# Side-chain changes in an antibody Fv against cofilin

The target was cofilin: MSSGVGVNVECLQAFEELKLRKKYKYIIFKMSDNLKEVVVEKTAETSTYPEFLENLPADEPRYAVYDFDYEKPGDGQRNKITFYSWTPDTSKIRQKMVYASSKDAIRRQLVGIAVEMQGTDLSEVDYDSVLEKASRFSTA

The starting Fv, numbered sequentially along its heavy (H:) and light (L:) chains, was: VH: QVQLVQSGAEVKKPGASVKVSCKASGYTFTNFAIHWVRQAPGQGLEWMGYILILTGETKYNEKFKGKATMTSDTSASTAYMELSSLRSDDTAVYYCARDTEYSDYLLYWGQGTTVTVSS VL: DIVMTQSPSTLSASVGDRVTITCKASQSVGSYLAWYQQKPGKAPKLLISDASTLQSGVPSRFSGSGSGTEFTLTISSLQPDDFATYFCQQVDRTPLTFGQGTKLEIK

This is the structural model for those sequences.
């Protein structure tokens, strides 16, 4: 069930730039201050994975996408776009609720997501966790 | 119009259990949390915990962990709180409440359910 | 847990008086502080959110101030309808603790 929250057109525009043009390495989304829509908070054209994780607040929820490059033996370089639902346990209760109920609204607009991550702390979204999920569906 | 209507008063013996209901109307039930607040006779308010209706996530004040169990039935738009192994010091009014649209402040309250535990 | 301490516990006042109730937090809660009014047999009513934001339908004689660890609820000219018990609550972090209450009685 969705909250009826909107998705600002800039969210899809930024995602298309990441997906089709490889302009962005990652995008961080948040709820607008009035909680009526999902908006772009930050984009980055280059990043390491640890630098990306530094942009996930310790006590506030976010959504994010990361253009995840990895190497698989025998297949060479691989790429999967990874979506994140970031909801730290210390977030305000209303924000936890809004992000949970709004996830489908943003997620449905982001065609081409291959991996979804849910995180309440950084260990759930660390590089190895994403790599393990990204590698599961790439067998010959 | 947001409304929370609670079940009626209960009288129980020590060792029994009780399940208080809180029926919500006037909003999308799954989009909000339900909090529970206790008030013993002549005393102040105590926050007991919440349930996030959409996900079922609960968080309890440690004082009530193992005593209270919060659940919901989304098809009935109803939240529940069960108190187990009742003791006389569980005698209180129990309120359900909902947060605001933007924050964790408790704007909408049920009318309260008096639970009396007597030997 | 953050302990919220209200003072005074009981306050006697007359119609027309200016009254002040204070609430102290054992740790900073920023501005995440509410004030509630409760009359006998009734559920609490939210008066003020975010330390100073007056809720819709609450008379302008009510005001709140403060941040961090010290907060004040002020009623500028007491009316008969204002005799009740008042609670503060912090909502910065769980458990979302209330103060012990201040009973405002007619003198």

Binding was never measured, and every structure and outcome described here was a computed prediction.

## Round 1: H:E101T

Modelled with cofilin, the H:E101T variant seemed a far weaker binder than the starting Fv. H:Glu101, in CDR-H3, had made a backbone hydrogen bond to cofilin's Arg94, and the variant could not be placed reliably. Threonine removed a negative charge near that arginine, and its branching may have strained the loop. The starting Fv remained the parent sequence.

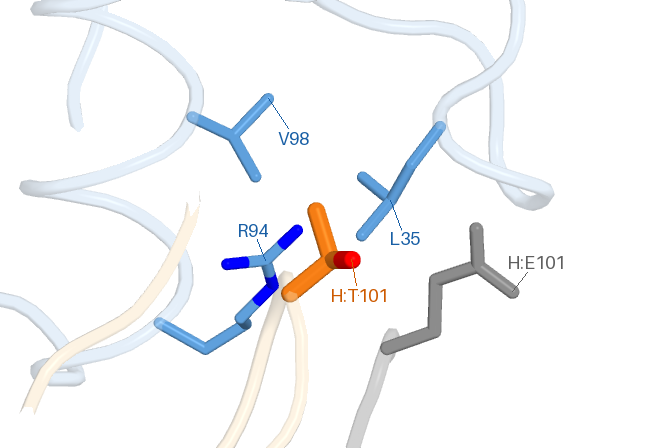
H:E101T is shown with cofilin's Leu35, Arg94 and Val98, with the old side chain gray, the new one orange and target residues blue. Each close-up shows one of several predicted models, with close polar atoms joined by dashes; the text goes by what most predictions agree on, which may be fewer bonds.

## Round 2: H:A33L, H:Y50E and L:V91Y

Together, H:A33L, H:Y50E and L:V91Y greatly weakened predicted binding and were discarded. H:Tyr50, in CDR-H2, had rested against cofilin's Ile93 and hydrogen-bonded to Lys96. H:Ala33 had only grazed the target's Ile93 and Met97, as L:Val91 had its Lys92. No dependable complex emerged, perhaps because an aromatic contact was lost or the two enlarged side chains crowded the interface.

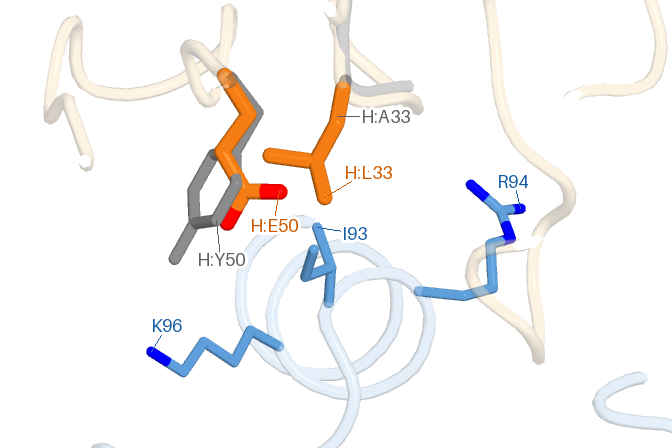
H:A33L and H:Y50E are shown with cofilin's Ile93, Arg94 and Lys96.

## Round 3: H:F32L, H:I53T and L:Y32F

With H:F32L, H:I53T and L:Y32F applied, expected binding was sharply reduced, so the parent sequence stayed. H:Phe32 had lain against cofilin's Arg94 and L:Tyr32 against its Lys92, while H:Ile53 had brushed its Met97. The variant's position was uncertain, and the loss of a ring, a hydrophobic side chain or a hydroxyl could each have contributed.

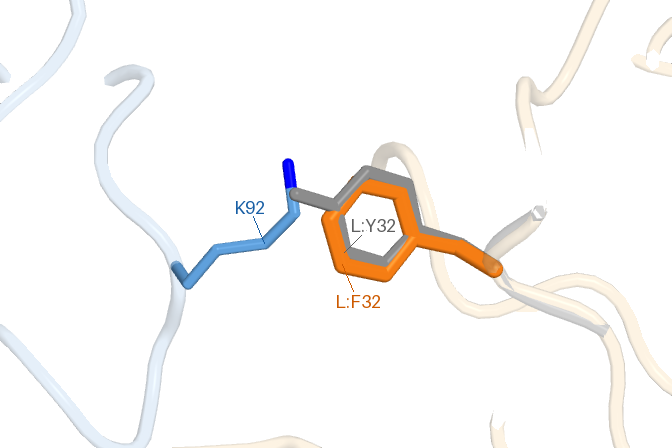
L:Y32F is shown beside cofilin's Lys92.

## Round 4: H:N31S, H:Y50Q and L:L96Y

What H:N31S, H:Y50Q and L:L96Y did to computed binding was weaken it severely, and none was kept. H:Asn31 had made a backbone hydrogen bond to cofilin's Arg94, and L:Leu96 had just reached its Ile93. The new contacts were unresolved. Glutamine could still form hydrogen bonds, but probably could not cover the target's Ile93 as the ring of H:Tyr50 had, although that change was not tested alone.

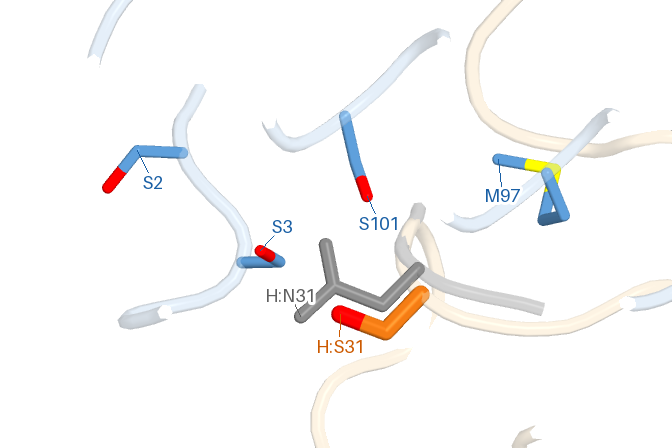
H:N31S is shown with cofilin's Ser2, Ser3, Met97 and Ser101.

## Round 5: H:Y102L

H:Y102L made the Fv bind cofilin better in the prediction, and this variant became the parent sequence. Tyrosine and leucine at this CDR-H3 position both sat against the target's loop residues Asn34 and Leu35. The unchanged partners did not explain the gain, though a smaller aliphatic side chain may have fitted more comfortably beside them.

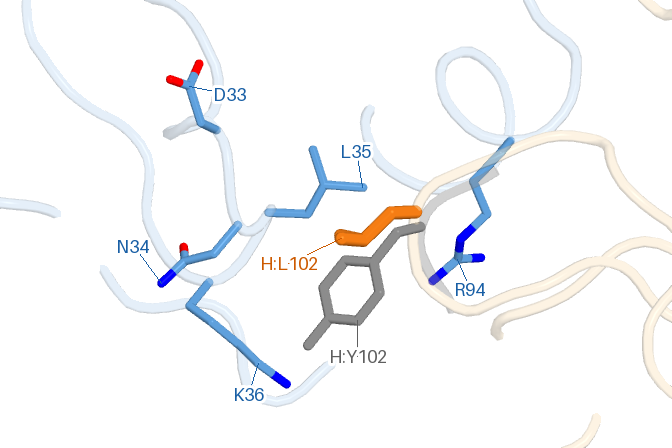
H:Y102L is shown with cofilin's Asp33, Asn34, Leu35, Lys36 and Arg94.

## Round 6: H:F32I, H:S103D and L:L96V

The variant carrying H:F32I, H:S103D and L:L96V was modelled as a much weaker binder than the new parent sequence and was dropped. H:Phe32 had leaned on cofilin's Arg94, which H:Ser103 had only skimmed, and L:Leu96 had by now settled against its Ile93. No convincing arrangement was found. Shrinking two hydrophobic side chains may have loosened the fit around this helix, or the added charge may have disturbed CDR-H3.

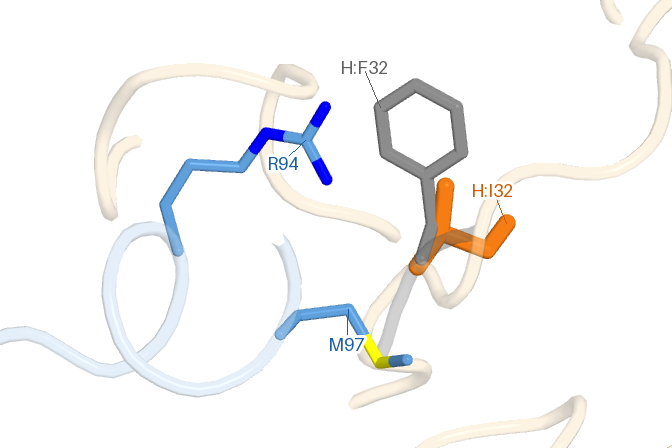
H:F32I is shown with cofilin's Arg94 and Met97.

## Round 7: H:L52S

H:L52S drastically weakened predicted binding and was not retained. H:Leu52, in CDR-H2, had nestled against cofilin's Lys96 and Met97, whereas the serine variant had no well-defined place on the target. Leucine suited the greasy methionine and the hydrocarbon stem of the lysine, and serine was probably too short and polar to cover either.

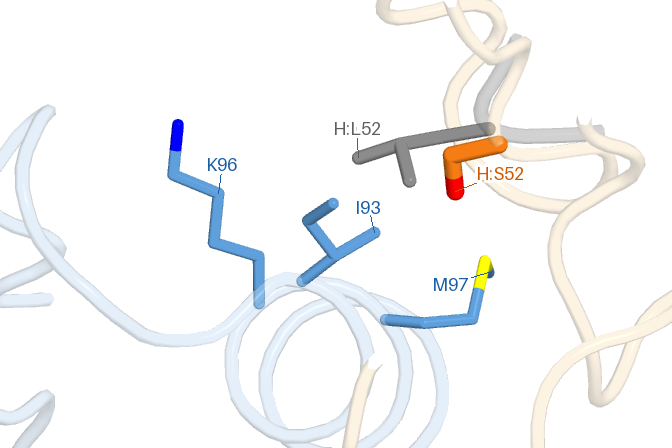
H:L52S is shown with cofilin's Ile93, Lys96 and Met97.

## Round 8: H:N31E, H:S103G and H:L107A

With H:N31E, H:S103G and H:L107A in place, computed binding was enhanced, and all three entered the parent sequence. In CDR-H1, H:Glu31 kept the asparagine's contact with cofilin's Ser3 and its backbone hydrogen bond to Arg94, and added a hydrogen bond to Ser3. H:Gly103, like the serine, only grazed the target's Arg94, and neither H:Leu107 nor H:Ala107 made lasting contact. The new bond may have helped, as may a more flexible CDR-H3, but the credit could not be divided.

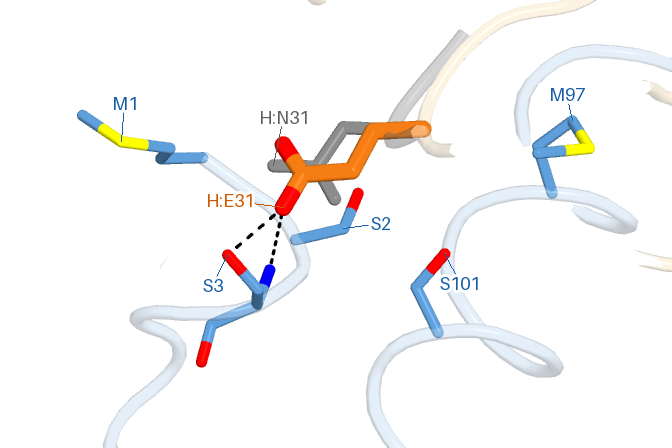
H:N31E is shown with cofilin's Met1, Ser2, Ser3, Met97 and Ser101.

## Round 9: L:T94W

The effect of L:T94W on modelled binding was to weaken it greatly, so threonine stayed. L:Thr94, in CDR-L3, had made only glancing contact with cofilin's Ile93, and tryptophan left the complex poorly defined. A light contact need not have meant spare room, and the large indole may simply not have fitted.

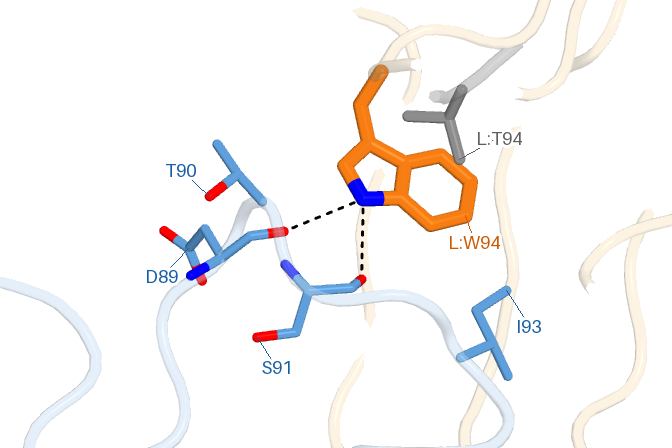
L:T94W is shown with cofilin's Asp89, Thr90, Ser91 and Ile93.

## Round 10: H:F32Y, H:E101Y and L:Y32F

H:F32Y, H:E101Y and L:Y32F made the Fv a far worse predicted binder and were set aside. In the parent sequence, H:Glu101 now formed a salt bridge as well as its backbone hydrogen bond with cofilin's Arg94. H:Phe32 flanked the same arginine, and L:Tyr32 lay along the target's Lys92. The variant gave no trustworthy contacts. Losing the charge pair was a plausible cost, though either hydroxyl change may also have mattered.

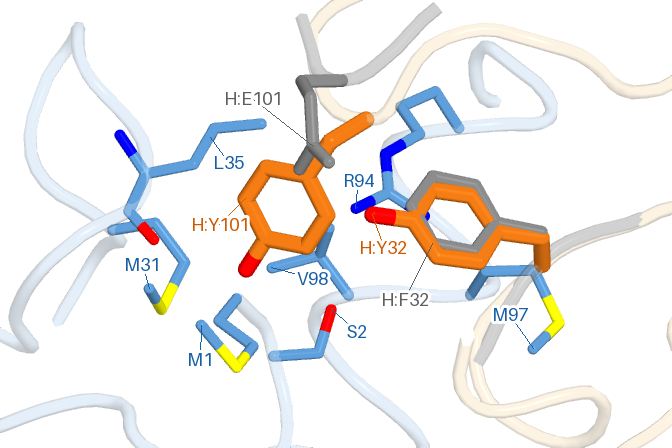
H:E101Y and H:F32Y are shown with cofilin's Met1, Ser2, Met31, Leu35, Arg94, Met97 and Val98.

## Round 11: L:Y32K

Modelled in the complex, the L:Y32K variant appeared a weaker binder, and the parent sequence stood. The lysine in CDR-L1 still lay against cofilin's Lys92, as the tyrosine had. The contact survived, but it now brought two positive charges together and lacked a broad ring, which probably made it less favorable.

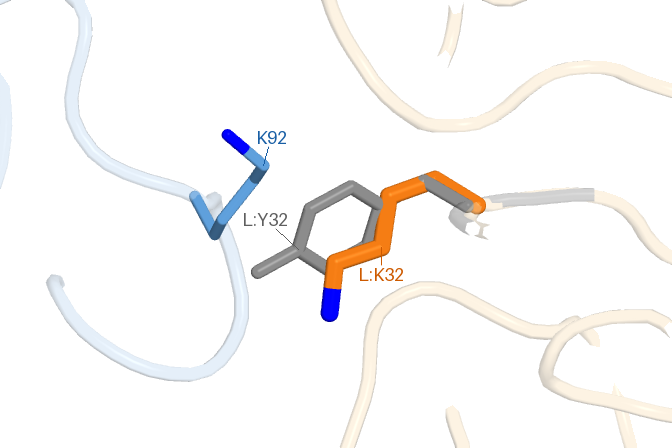
L:Y32K is shown beside cofilin's Lys92.

## Round 12: H:F32D, H:E101S and H:G103D

H:F32D, H:E101S and H:G103D together severely weakened expected binding and were rejected. All three positions had faced cofilin's Arg94: H:Phe32 through packing, H:Glu101 through its salt bridge and backbone bond, and H:Gly103 only marginally. The variant could not be positioned with any certainty. Two new aspartates did not compensate, suggesting that the arginine needed well-placed partners more than extra negative charge nearby.

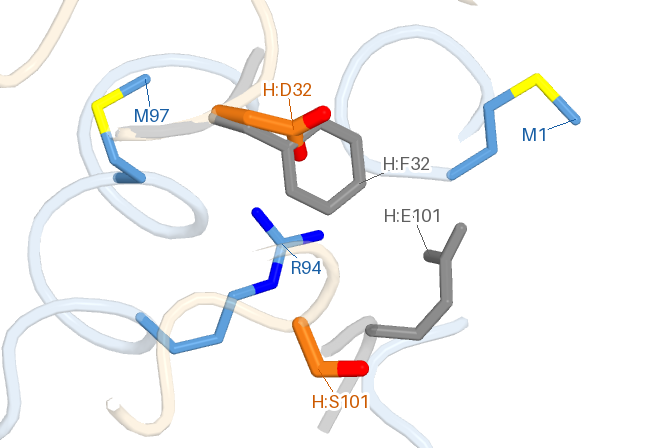
H:E101S and H:F32D are shown with cofilin's Met1, Arg94 and Met97.

## Round 13: H:T55V

With H:T55V applied, predicted binding fell steeply, and the change was dropped. H:Thr55, in CDR-H2, had scarcely reached cofilin's Ala100, yet the valine variant yielded no reliable complex. That faint contact did not account for the loss. Because the two side chains were similar in shape, the hydroxyl may have been supporting the loop itself.

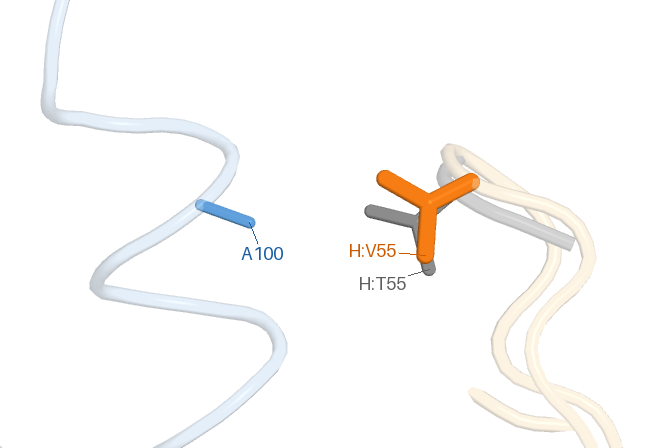
H:T55V is shown beside cofilin's Ala100.

## Round 14: H:D99S

What H:D99S did to computed binding was strengthen it, and it joined the parent sequence. Aspartate and serine at the base of CDR-H3 both touched cofilin's Arg94 only lightly, so the contacts offered no explanation. Serine may have relieved the cost of burying a poorly paired charge in a loop that also held H:Glu101 and H:Asp104.

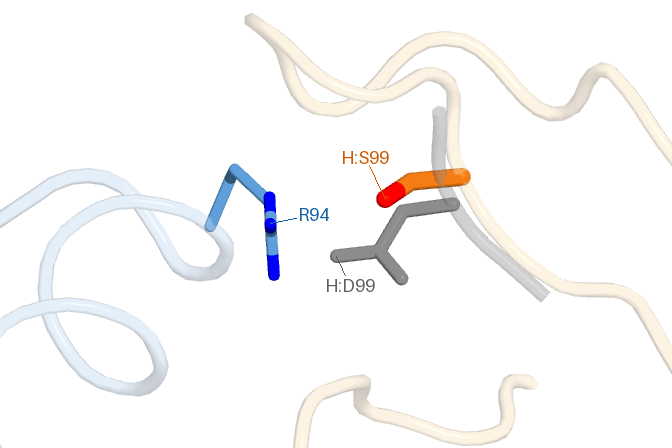
H:D99S is shown beside cofilin's Arg94.

## Round 15: H:Y50E, H:L52A and L:L96I

H:Y50E, H:L52A and L:L96I made the Fv bind far worse in the model, and none was carried forward. H:Tyr50 and L:Leu96 had both pressed on cofilin's Ile93, the tyrosine had hydrogen-bonded to its Lys96, and H:Leu52 had covered its Lys96 and Met97. The variant's contacts were indeterminate. The result agreed with the earlier losses at these positions and suggested that too much hydrophobic surface had been stripped away.

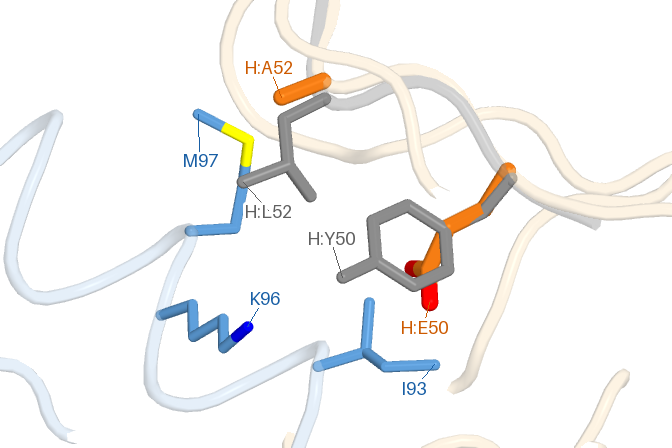
H:Y50E and H:L52A are shown with cofilin's Ile93, Lys96 and Met97.

## Round 16: L:V91Q

L:V91Q sharply weakened predicted binding, leaving the parent sequence as it was. L:Val91, in CDR-L3, had merely brushed cofilin's Lys92, and the glutamine variant found no clear binding position. So slight a contact explained little, but a longer, polar side chain may have upset packing among the antibody's own loops.

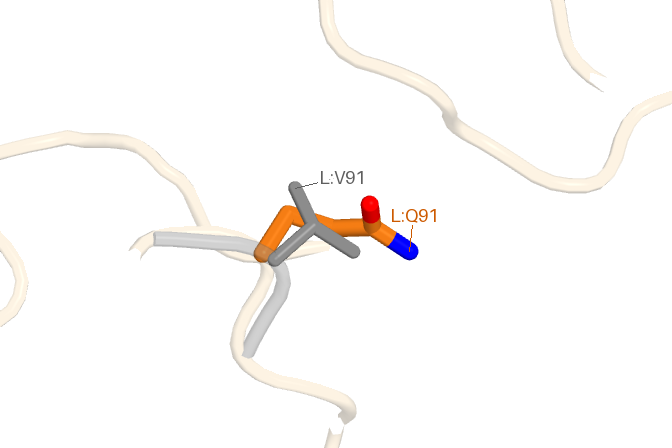
L:V91Q is shown with no cofilin residue close enough to be drawn.

## The design with H:N31E, H:D99S, H:Y102L, H:S103G and H:L107A

The best design overall came from round 14. It was predicted to bind far better than the starting Fv, through a confidently modelled interface.

Its sequence was: VH: QVQLVQSGAEVKKPGASVKVSCKASGYTFTEFAIHWVRQAPGQGLEWMGYILILTGETKYNEKFKGKATMTSDTSASTAYMELSSLRSDDTAVYYCARSTELGDYLAYWGQGTTVTVSS VL: DIVMTQSPSTLSASVGDRVTITCKASQSVGSYLAWYQQKPGKAPKLLISDASTLQSGVPSRFSGSGSGTEFTLTISSLQPDDFATYFCQQVDRTPLTFGQGTKLEIK

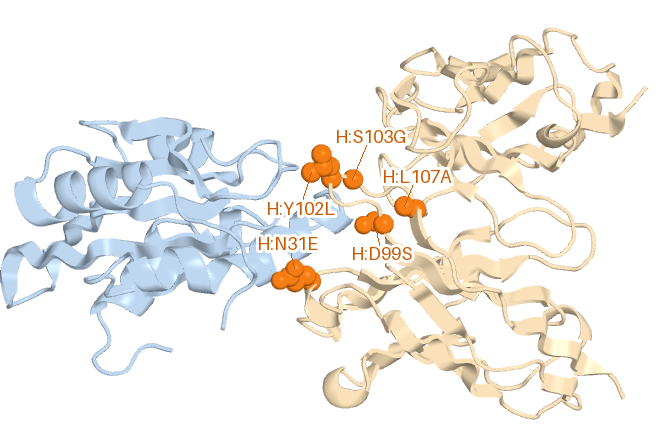
The whole final complex is shown with cofilin pale blue, the Fv pale orange and the side chains that differ from the start as orange spheres.

## What cofilin wanted from a binder

The predictions favored hydrophobic cover and well-placed acids along cofilin's mostly helical stretch from Lys92 to Ser101. Each basic target residue there had an aromatic and an acidic partner: L:Tyr32 and L:Asp92 for Lys92, H:Phe32 and H:Glu101 for Arg94, and H:Tyr50 and H:Glu57 for Lys96. H:Asp104 hydrogen-bonded to the target's backbone at Ile93 and Arg94.

H:His35, H:Tyr50 and L:Leu96 surrounded cofilin's Ile93, while H:Leu52 and H:Leu54 covered its Met97 and neighbors. At the edges, the models preferred aliphatic H:Leu102 to tyrosine against the target's Asn34 and Leu35, and neutral H:Ser99 to aspartate. H:Glu31, beside the target's Ser3, was favored as a set with the small H:Gly103 and H:Ala107.

The predictions argued against a small polar replacement for H:Leu52, removing the acid of H:Glu101, or facing cofilin's Lys92 with another lysine. Every combination that replaced H:Phe32 or H:Tyr50 also fared badly. Even lightly contacting positions called for care, since L:T94W, H:T55V and L:V91Q each caused a large predicted loss alone.